Antibody Fv variants against a GntR family regulator

The target was a regulatory GntR family protein from Pseudonocardiaceae.

Target sequence: MYRQVADDIAAMVKSGELEQGSRLPAEYELMEIYAVSRPTIRSAMAELSKAGVVAVVRGRGTYVKRRS

Starting Fv, numbered sequentially along each chain: VH: EVQLVQSGAEVKKPGASVKVSCKASGYTAKYDIVHWVRQAPGQGLEWIGYIIVIYGKPTYRRKFQGRVTMTADTSTSTVYMELSSLRSEDTAVYYCARSDLMLPPQENFYWGQGTLVTVSS VL: DVQVTQSPSSLSASVGDRVTITCRSSQSIYYDNGINRLSWYLHKPGKAPQLLIYEVSNRKSGVPDRFSGSGSGTDFTLTISSLQPEDFATYYCQQYHLLLLTFGQGTKVEIK

Predicted complex (target, then binder):
């Protein structure tokens, strides 16, 4: 489940549907969008962050990472 | 250009049902959500519920549970809201509002033109 | 459920006046990212609602800068700095939380 969420978001970033520097929906909005649990969303965000696709900023949200 | 076109005005008797449609053109959303909102004469805007189109799963405001049914036909980009056991208090203009859950909310809702439903004896 | 109350229910003002409308939410609703999704809408009879302000203070693209939003916690304000003839309408605050929408009862602004 979390890999499917991560892959979907990564594809939208690659296609430009999610623009660089844009803020992703909040965690519980992502839970509703994908119909998954909070731990699943957190695992997906961790995967995307590790892959350099997003940046997680405590108190600010998760953002699509800008290139250099 | 995105357009949301709702079905035409309806006149119903108490106890009947009404089914209002909301069809999108020029709009494609991966995580499409449709909200329904109504305004009775002299009253404010009242949220009824939503349906997440990809899952076909609606959520209704508690006030309307048991009387409202929302469904989606993805092949025609049309969402339906059916309200049963109509009362005179259900006379209102009914609006659909569609958005993509993954996109920024500031550009997020496209509104239909409204459908007048009149419930009278 | 979140409830939202507006004040005043109606007001009359002249072109050029500063107008202030307040909105109180029954709960303080901030997401983990510090965002409150409190919006302001303009609604005219026979038209669909029009978004003015989102996330408390952000003006939607194309909305004149005479419209501004502010507030925090449970108390929020829409201000029209210099009322224009086209601004007579009913204004709604709208709280969005977990995909649920809650509208205030509305504030009717009439131009003298």
């Amino acid at each position: 489940m979390y890999r499917q969420v991560a892959d979907d978001i990564a594809a939208m970033v690659k296609s430009g549907e999610l623009e660089q520097g844009s803020r992703l929906p909040a965690e519980y909005e992502l839970m509703e969008i994908y119909a998954v649990s909070r731990p699943t969303i957190r695992s997906a965000m961790a995967e995307l962050s590790k892959a350099g696709v997003v940046a997680v900023v405590r108190g600010r949200g998760t953002y699509v990472k800008r290139r250099s | 250009e995105v357009q949301l076109v709702q079905s035409g005005a309806e006149v119903k008797k108490p106890g009947a049902s009404v089914k209002v449609s909301c069809k999108a053109s020029g709009y494609t959303a991966k995580y499409d959500i449709v909200h329904w909102v109504r305004q009775a004469p002299g009253q404010g805007l009242e949220w009824i519920g939503y349906i997440i189109v990809i899952y076909g799963k609606p959520t209704y405001r508690r006030k309307f549970q048991g009387r409202v049914t929302m469904t989606a036909d993805t092949s025609t980009s049309t969402v339906y809201m059916e309200l049963s056991s109509l009362r005179s208090e259900d006379t209102a203009v009914y609006y659909c509002a569609r958005s993509d859950l993954m996109l920024p909310p500031q550009e997020n809702f496209y509104w239909g033109q409204g459908t007048l439903v009149t419930v009278s004896s | 459920d979140v409830q939202v109350t507006q004040s005043p229910s109606s007001l009359s003002a002249s072109v050029g006046d500063r107008v202030t409308i307040t909105c109180r939410s029954s709960q303080s609703i901030y997401y983990d990212n510090g965002i409150n999704r409190l919006s302001w809408y303009l609604h005219k009879p026979g038209k669909a609602p029009q978004l003015l302000i989102y996330e408390v203070s952000n003006r939607k693209s194309g909305v004149p800068d005479r419209f501004s939003g502010s507030g925090s916690g449970t108390d929020f304000t829409l201000t029209i700095s210099s009322l224009q003839p086209e601004d007579f309408a009913t204004y709604y605050c709208q709280q969005y939380h977990l995909l649920l929408l809650t509208f205030g009862q509305g504030t009717k602004v009439e131009i003298k």

All structures and effects on binding were computed rather than measured, and are presumably reasonable guesses from a prediction model.

Round 1 combined heavy M102->Y with light I35->D. The methionine had rested against target M12, P25, L30 and I33, and the isoleucine against target R23. The pair came out far behind the starting design in the prediction. No reliable pose emerged; added polarity at either packing site may have been responsible.

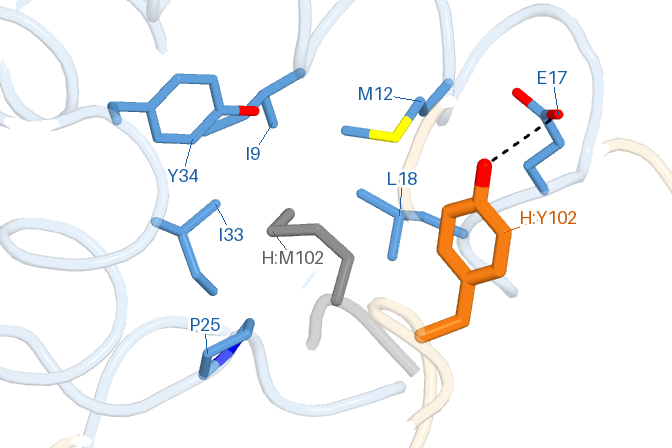
Heavy M102->Y near target M12, P25 and I33, with the old side chain gray, the new one orange and target residues blue. Dashes in these pictures mark polar contacts in a single prediction; the text goes by what most predictions agree on, which may be fewer bonds.

Round 2 tried heavy K30->F, replacing a lysine salt-bridged to target D8. This was computed to be strongly unfavorable. The Fv could not be placed with confidence, probably because phenylalanine offered the aspartate no opposite charge.

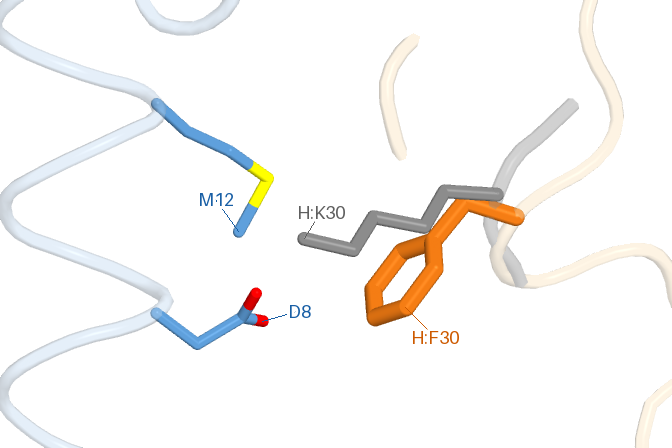
Heavy K30->F laid onto the incumbent's pose, beside target D8 and M12.

Round 3 made light N33->W, where asparagine had leaned on target R60. It scored above the start and became the incumbent. The indole reached target R23, P25, A26, R60 and G61, and heavy Y31 gained contact with target M12. Broader packing plausibly helped in this setting.

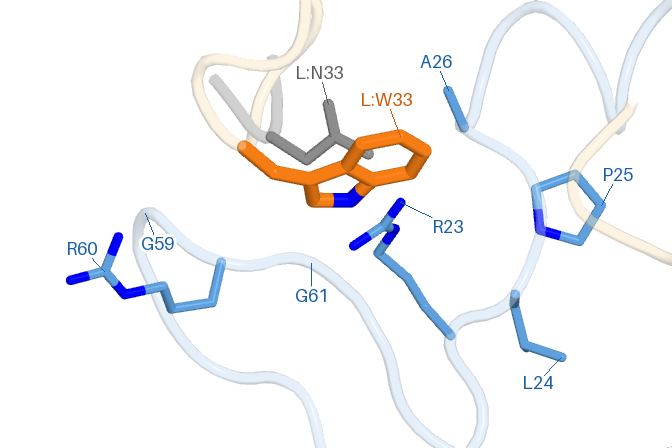
Light N33->W among target R23, P25, A26, R60 and G61.

Round 4 joined heavy Y31->D, heavy Y55->G and light R37->A. Heavy Y31 had hydrogen-bonded to target D8 and touched target M12, I33 and Y34. Heavy Y55 had bonded to the target I33 backbone, and light R37 had paired with target E29. The variant scored far below the incumbent. Its pose was unresolved, and the cost could not be divided among the mutations.

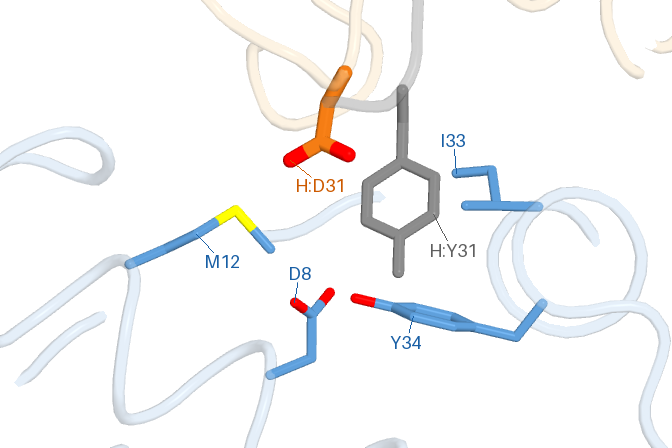
Heavy Y31->D with target D8, M12, I33 and Y34.

Round 5 tested light Y96->F at a tyrosine that only grazed target E29. The mutation was expected to reduce affinity. No dependable pose remained. The hydroxyl may have mattered near that carboxylate, though so faint a contact hardly explained the loss.

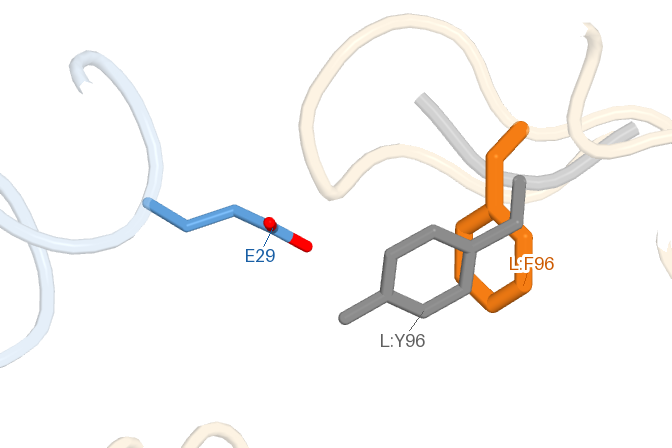
Light Y96->F beside target E29.

Round 6 introduced heavy M102->F, where methionine lay among target M12, L18, P25, L30 and I33. The prediction was about level, and methionine stayed. The ring kept those contacts and added target I9 and Y34, while light W33 lost target P25. This hydrophobic patch apparently accepted either nonpolar side chain.

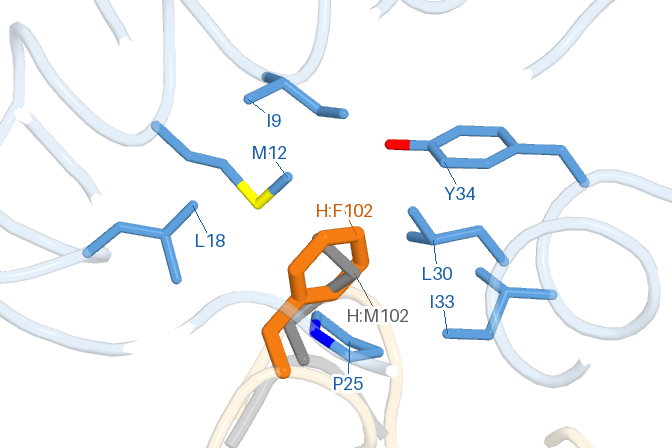
Heavy M102->F among target I9, M12, L18, P25, L30, I33 and Y34.

Round 7 paired heavy Y31->S with light E55->W. The tyrosine had engaged target D8, M12, I33 and Y34, and the glutamate had formed a salt bridge with target R23. Together they were computed to be highly unfavorable. The complex was poorly defined, perhaps through loss of aromatic packing, charge pairing or both.

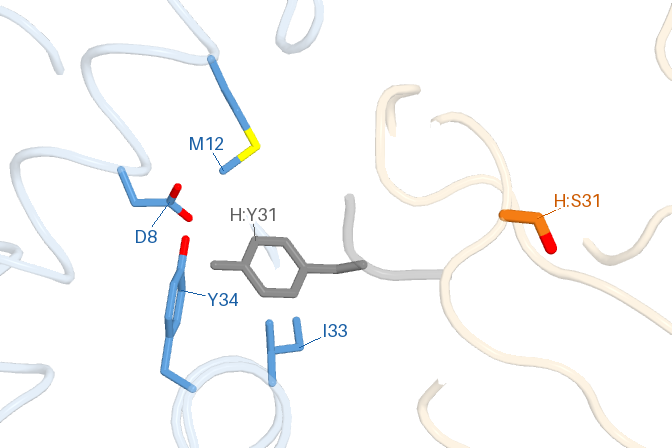
Heavy Y31->S laid onto the incumbent's pose, with target D8, M12, I33 and Y34.

Round 8 made light E55->S alone, again replacing the partner of target R23. It fell far behind in the prediction. With no trustworthy pose left after this single mutation, the salt bridge looked important.

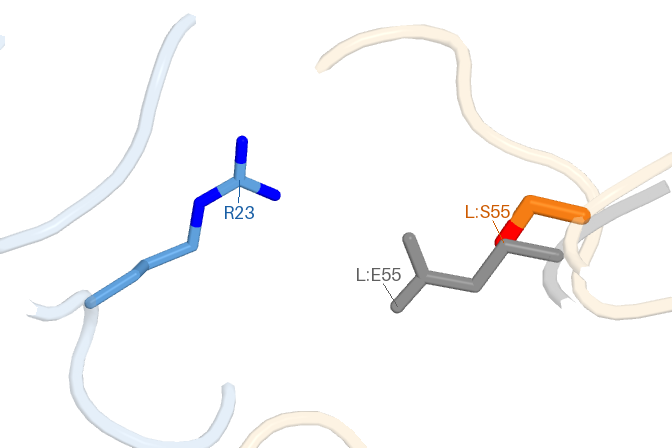
Light E55->S beside target R23.

Round 9 combined heavy M102->Y, in the patch around target M12 and L30, with light W33->I, whose indole had stretched from target R23 to R60. Affinity was expected to drop sharply. No pose was convincing. Since phenylalanine had been tolerated at heavy 102, burying a hydroxyl was a plausible cause, but tyrosine was never tested alone.

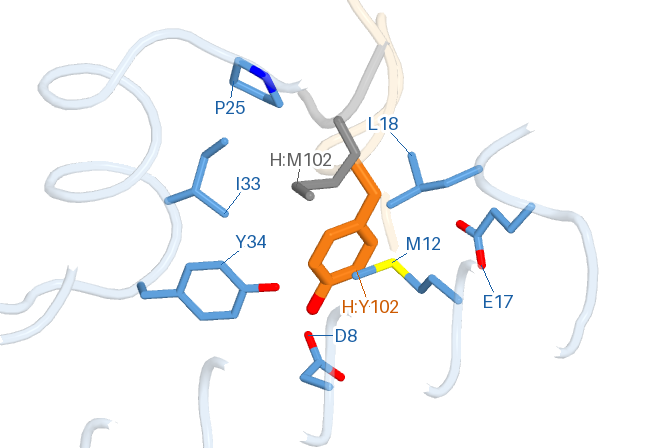
Heavy M102->Y laid onto the incumbent's pose, near target M12, L18, P25 and I33.

Round 10 tried light L99->N at a leucine lying against target E32. It scored below the incumbent. Placement became uncertain, possibly because a polar amide covered the glutamate's aliphatic stem less well.

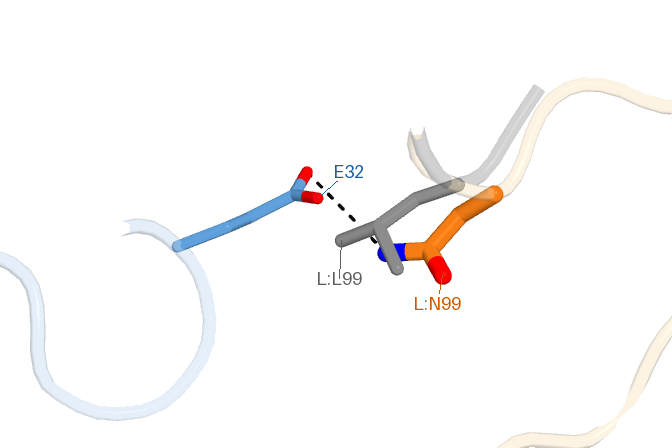
Light L99->N beside target E32.

Round 11 brought heavy Y31->W and heavy L103->F. The tyrosine had hydrogen-bonded to target D8, and the leucine had brushed target E17 and L18. The pair was computed to be unfavorable. Tryptophan kept the tyrosine's packing without its hydrogen bond, phenylalanine met target E17, and heavy M102 lost target L30 and I33. These losses seemingly outweighed new contacts from heavy I52 to target E32 and light Y96 to target E29.

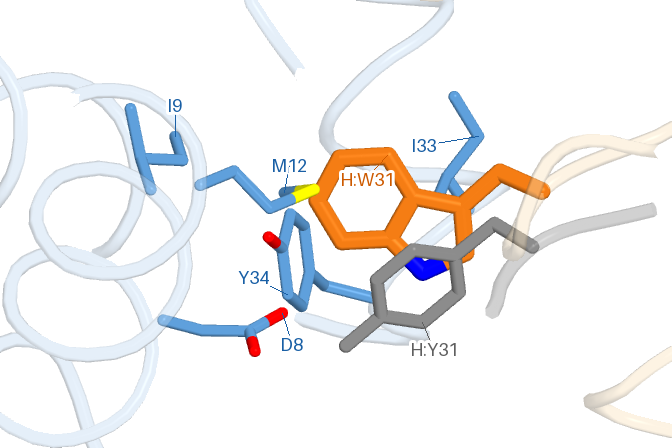
Heavy Y31->W with target D8, I9, M12, I33 and Y34.

Round 12 tested light L99->K at the leucine adjoining target E32. This came out far behind in the prediction. Despite the opposite charges, no credible pose formed. As with asparagine, the loss of nonpolar packing was the likely cause.

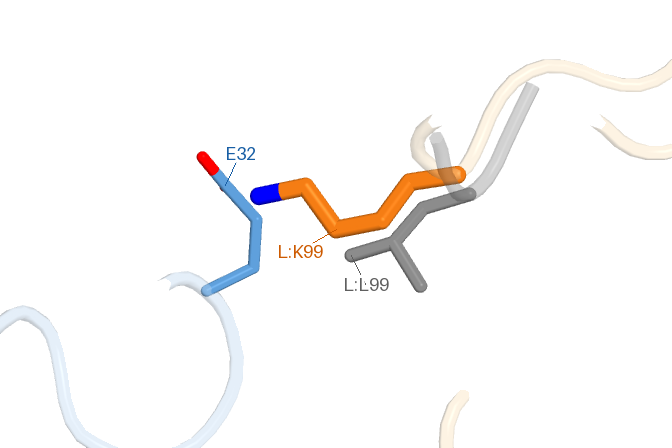
Light L99->K laid onto the incumbent's pose, beside target E32.

Round 13 made light L98->E, where leucine had touched target Y28. The mutation was expected to enhance affinity and was carried forward. Glutamate kept that contact, heavy K57 gained a salt bridge to target E32, and light Y31 lost its packing against target E29. The benefit may therefore have been indirect.

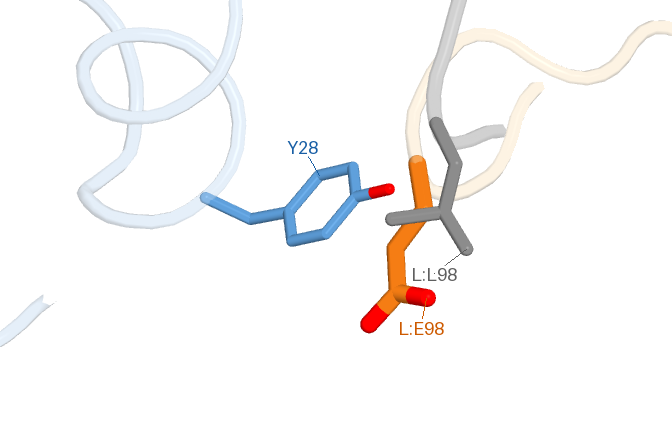
Light L98->E beside target Y28.

Round 14 combined heavy Y55->W, heavy L101->K and light D32->E. Both heavy residues had contacted target I33, the tyrosine also bonding to its backbone, while the aspartate had skimmed target G59. The set scored far below the incumbent. Its pose was unreliable; extra bulk or a charge beside the target's isoleucine could have been the reason.

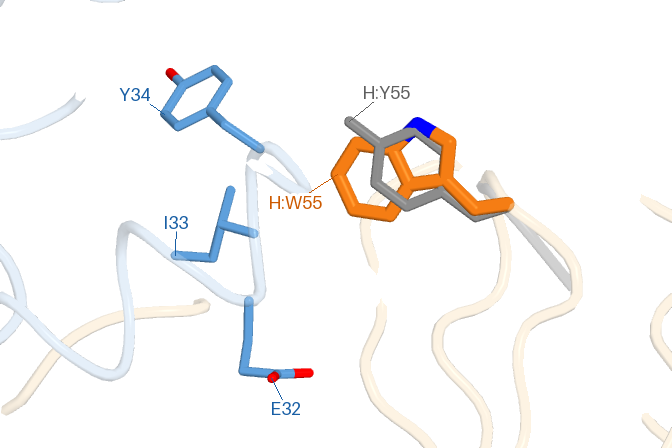
Heavy Y55->W laid onto the incumbent's pose, with target E32, I33 and Y34.

Round 15 paired heavy I52->L with heavy Y55->H. The isoleucine had rested on target E32, and the tyrosine had bonded to the target I33 backbone. The variant came out ahead in the prediction and became the incumbent. Leucine kept its contact, while histidine hydrogen-bonded to the backbone of both target E32 and I33 and touched target A35. Heavy M102 reached target Y34 and light Y96 bonded to target E29, although light R37 neared the like-charged target R23. The added hydrogen bonds probably helped, but neither mutation was isolated.

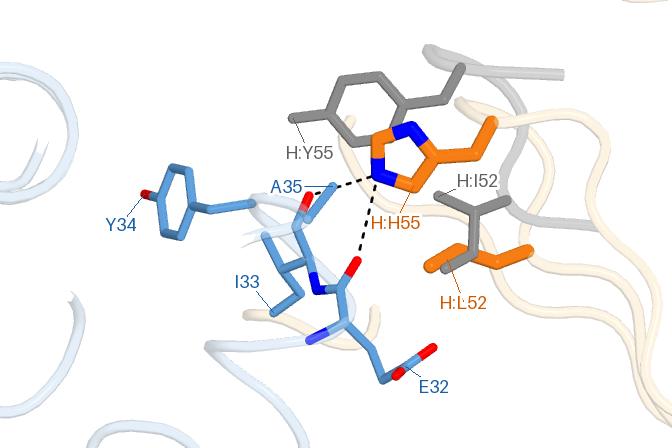
Heavy Y55->H and I52->L with target E32, I33, Y34 and A35.

Round 16 joined heavy Q106->E, light D32->S and light W33->D. The glutamine had grazed target P25 and E29, the aspartate had sat near the like-charged target E27, and the tryptophan had covered target R23, P25, A26, R60 and G61. The combination was computed to be favorable and was kept. Heavy E106 made no steady contact, light S32 skimmed target G59, light D33 only brushed the area around target R23 and R60, and light R37 lost its bridge to target E29. The contacts did not explain the gain well, though shifting negative charge from beside target E27 toward the target's arginines may have helped.

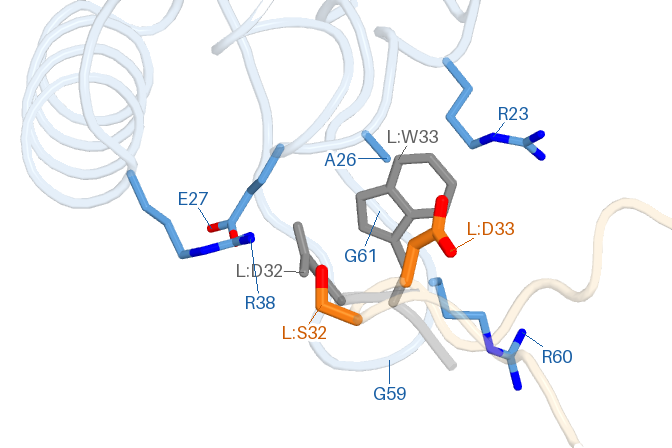
Light W33->D and D32->S near target R23, A26, E27, G59 and R60.

Round 17 tried heavy L101->M at a leucine set against target E29 and I33. Predicted affinity was essentially unchanged, and leucine stayed. Methionine held the same contacts, and heavy K57 regained a salt bridge to target E32. Either nonpolar chain seemed adequate.

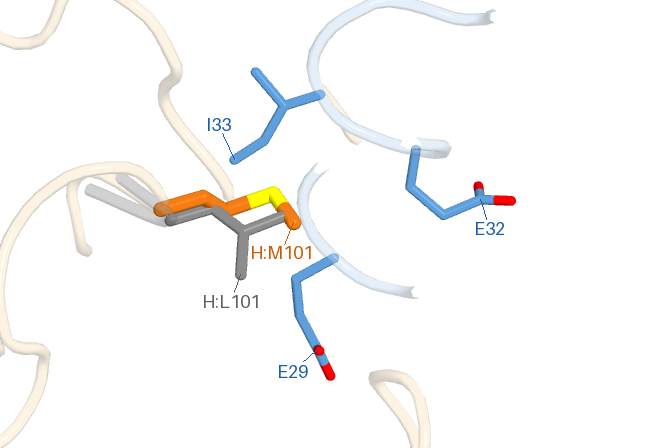
Heavy L101->M with target E29, E32 and I33.

The round 16 design was the best overall, far ahead of the start in the prediction and with a confidently modelled interface. Relative to the start, it carried heavy I52->L, Y55->H and Q106->E, and light D32->S, N33->D and L98->E.

Final Fv: VH: EVQLVQSGAEVKKPGASVKVSCKASGYTAKYDIVHWVRQAPGQGLEWIGYILVIHGKPTYRRKFQGRVTMTADTSTSTVYMELSSLRSEDTAVYYCARSDLMLPPEENFYWGQGTLVTVSS VL: DVQVTQSPSSLSASVGDRVTITCRSSQSIYYSDGINRLSWYLHKPGKAPQLLIYEVSNRKSGVPDRFSGSGSGTDFTLTISSLQPEDFATYYCQQYHELLLTFGQGTKVEIK

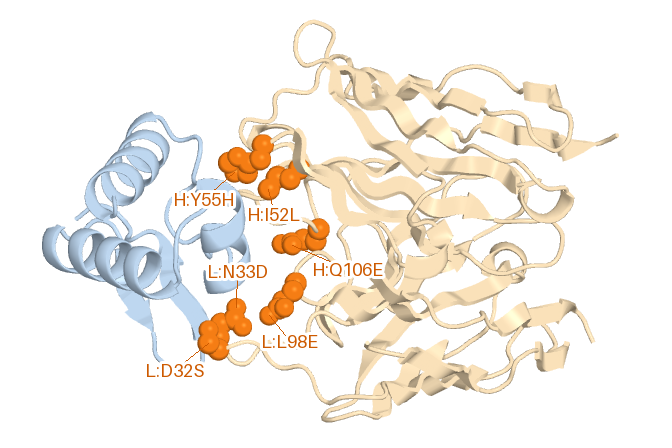
The final complex, with the target pale blue, the Fv pale orange and side chains differing from the start as orange spheres.

The predictions favored a nonpolar center: methionine or phenylalanine at heavy 102 against target M12, L18, P25, L30 and I33, with leucine or methionine at heavy 101. Around it they favored heavy K30 and Y31 at target D8, light E55 opposite target R23, the light Y96 hydroxyl at target E29, and light L99 against target E32. Glutamate was preferred to leucine at light 98. Heavy H55 along the target backbone and light D33 near the target's arginines were supported only in combination with other mutations.

The predictions argued against removing the charges at heavy 30 or light 55, removing the light 96 hydroxyl, or making light 99 polar. Less certainly, since these came only with other mutations, they disfavored tyrosine at heavy 102, lysine at heavy 101 and replacing heavy Y31.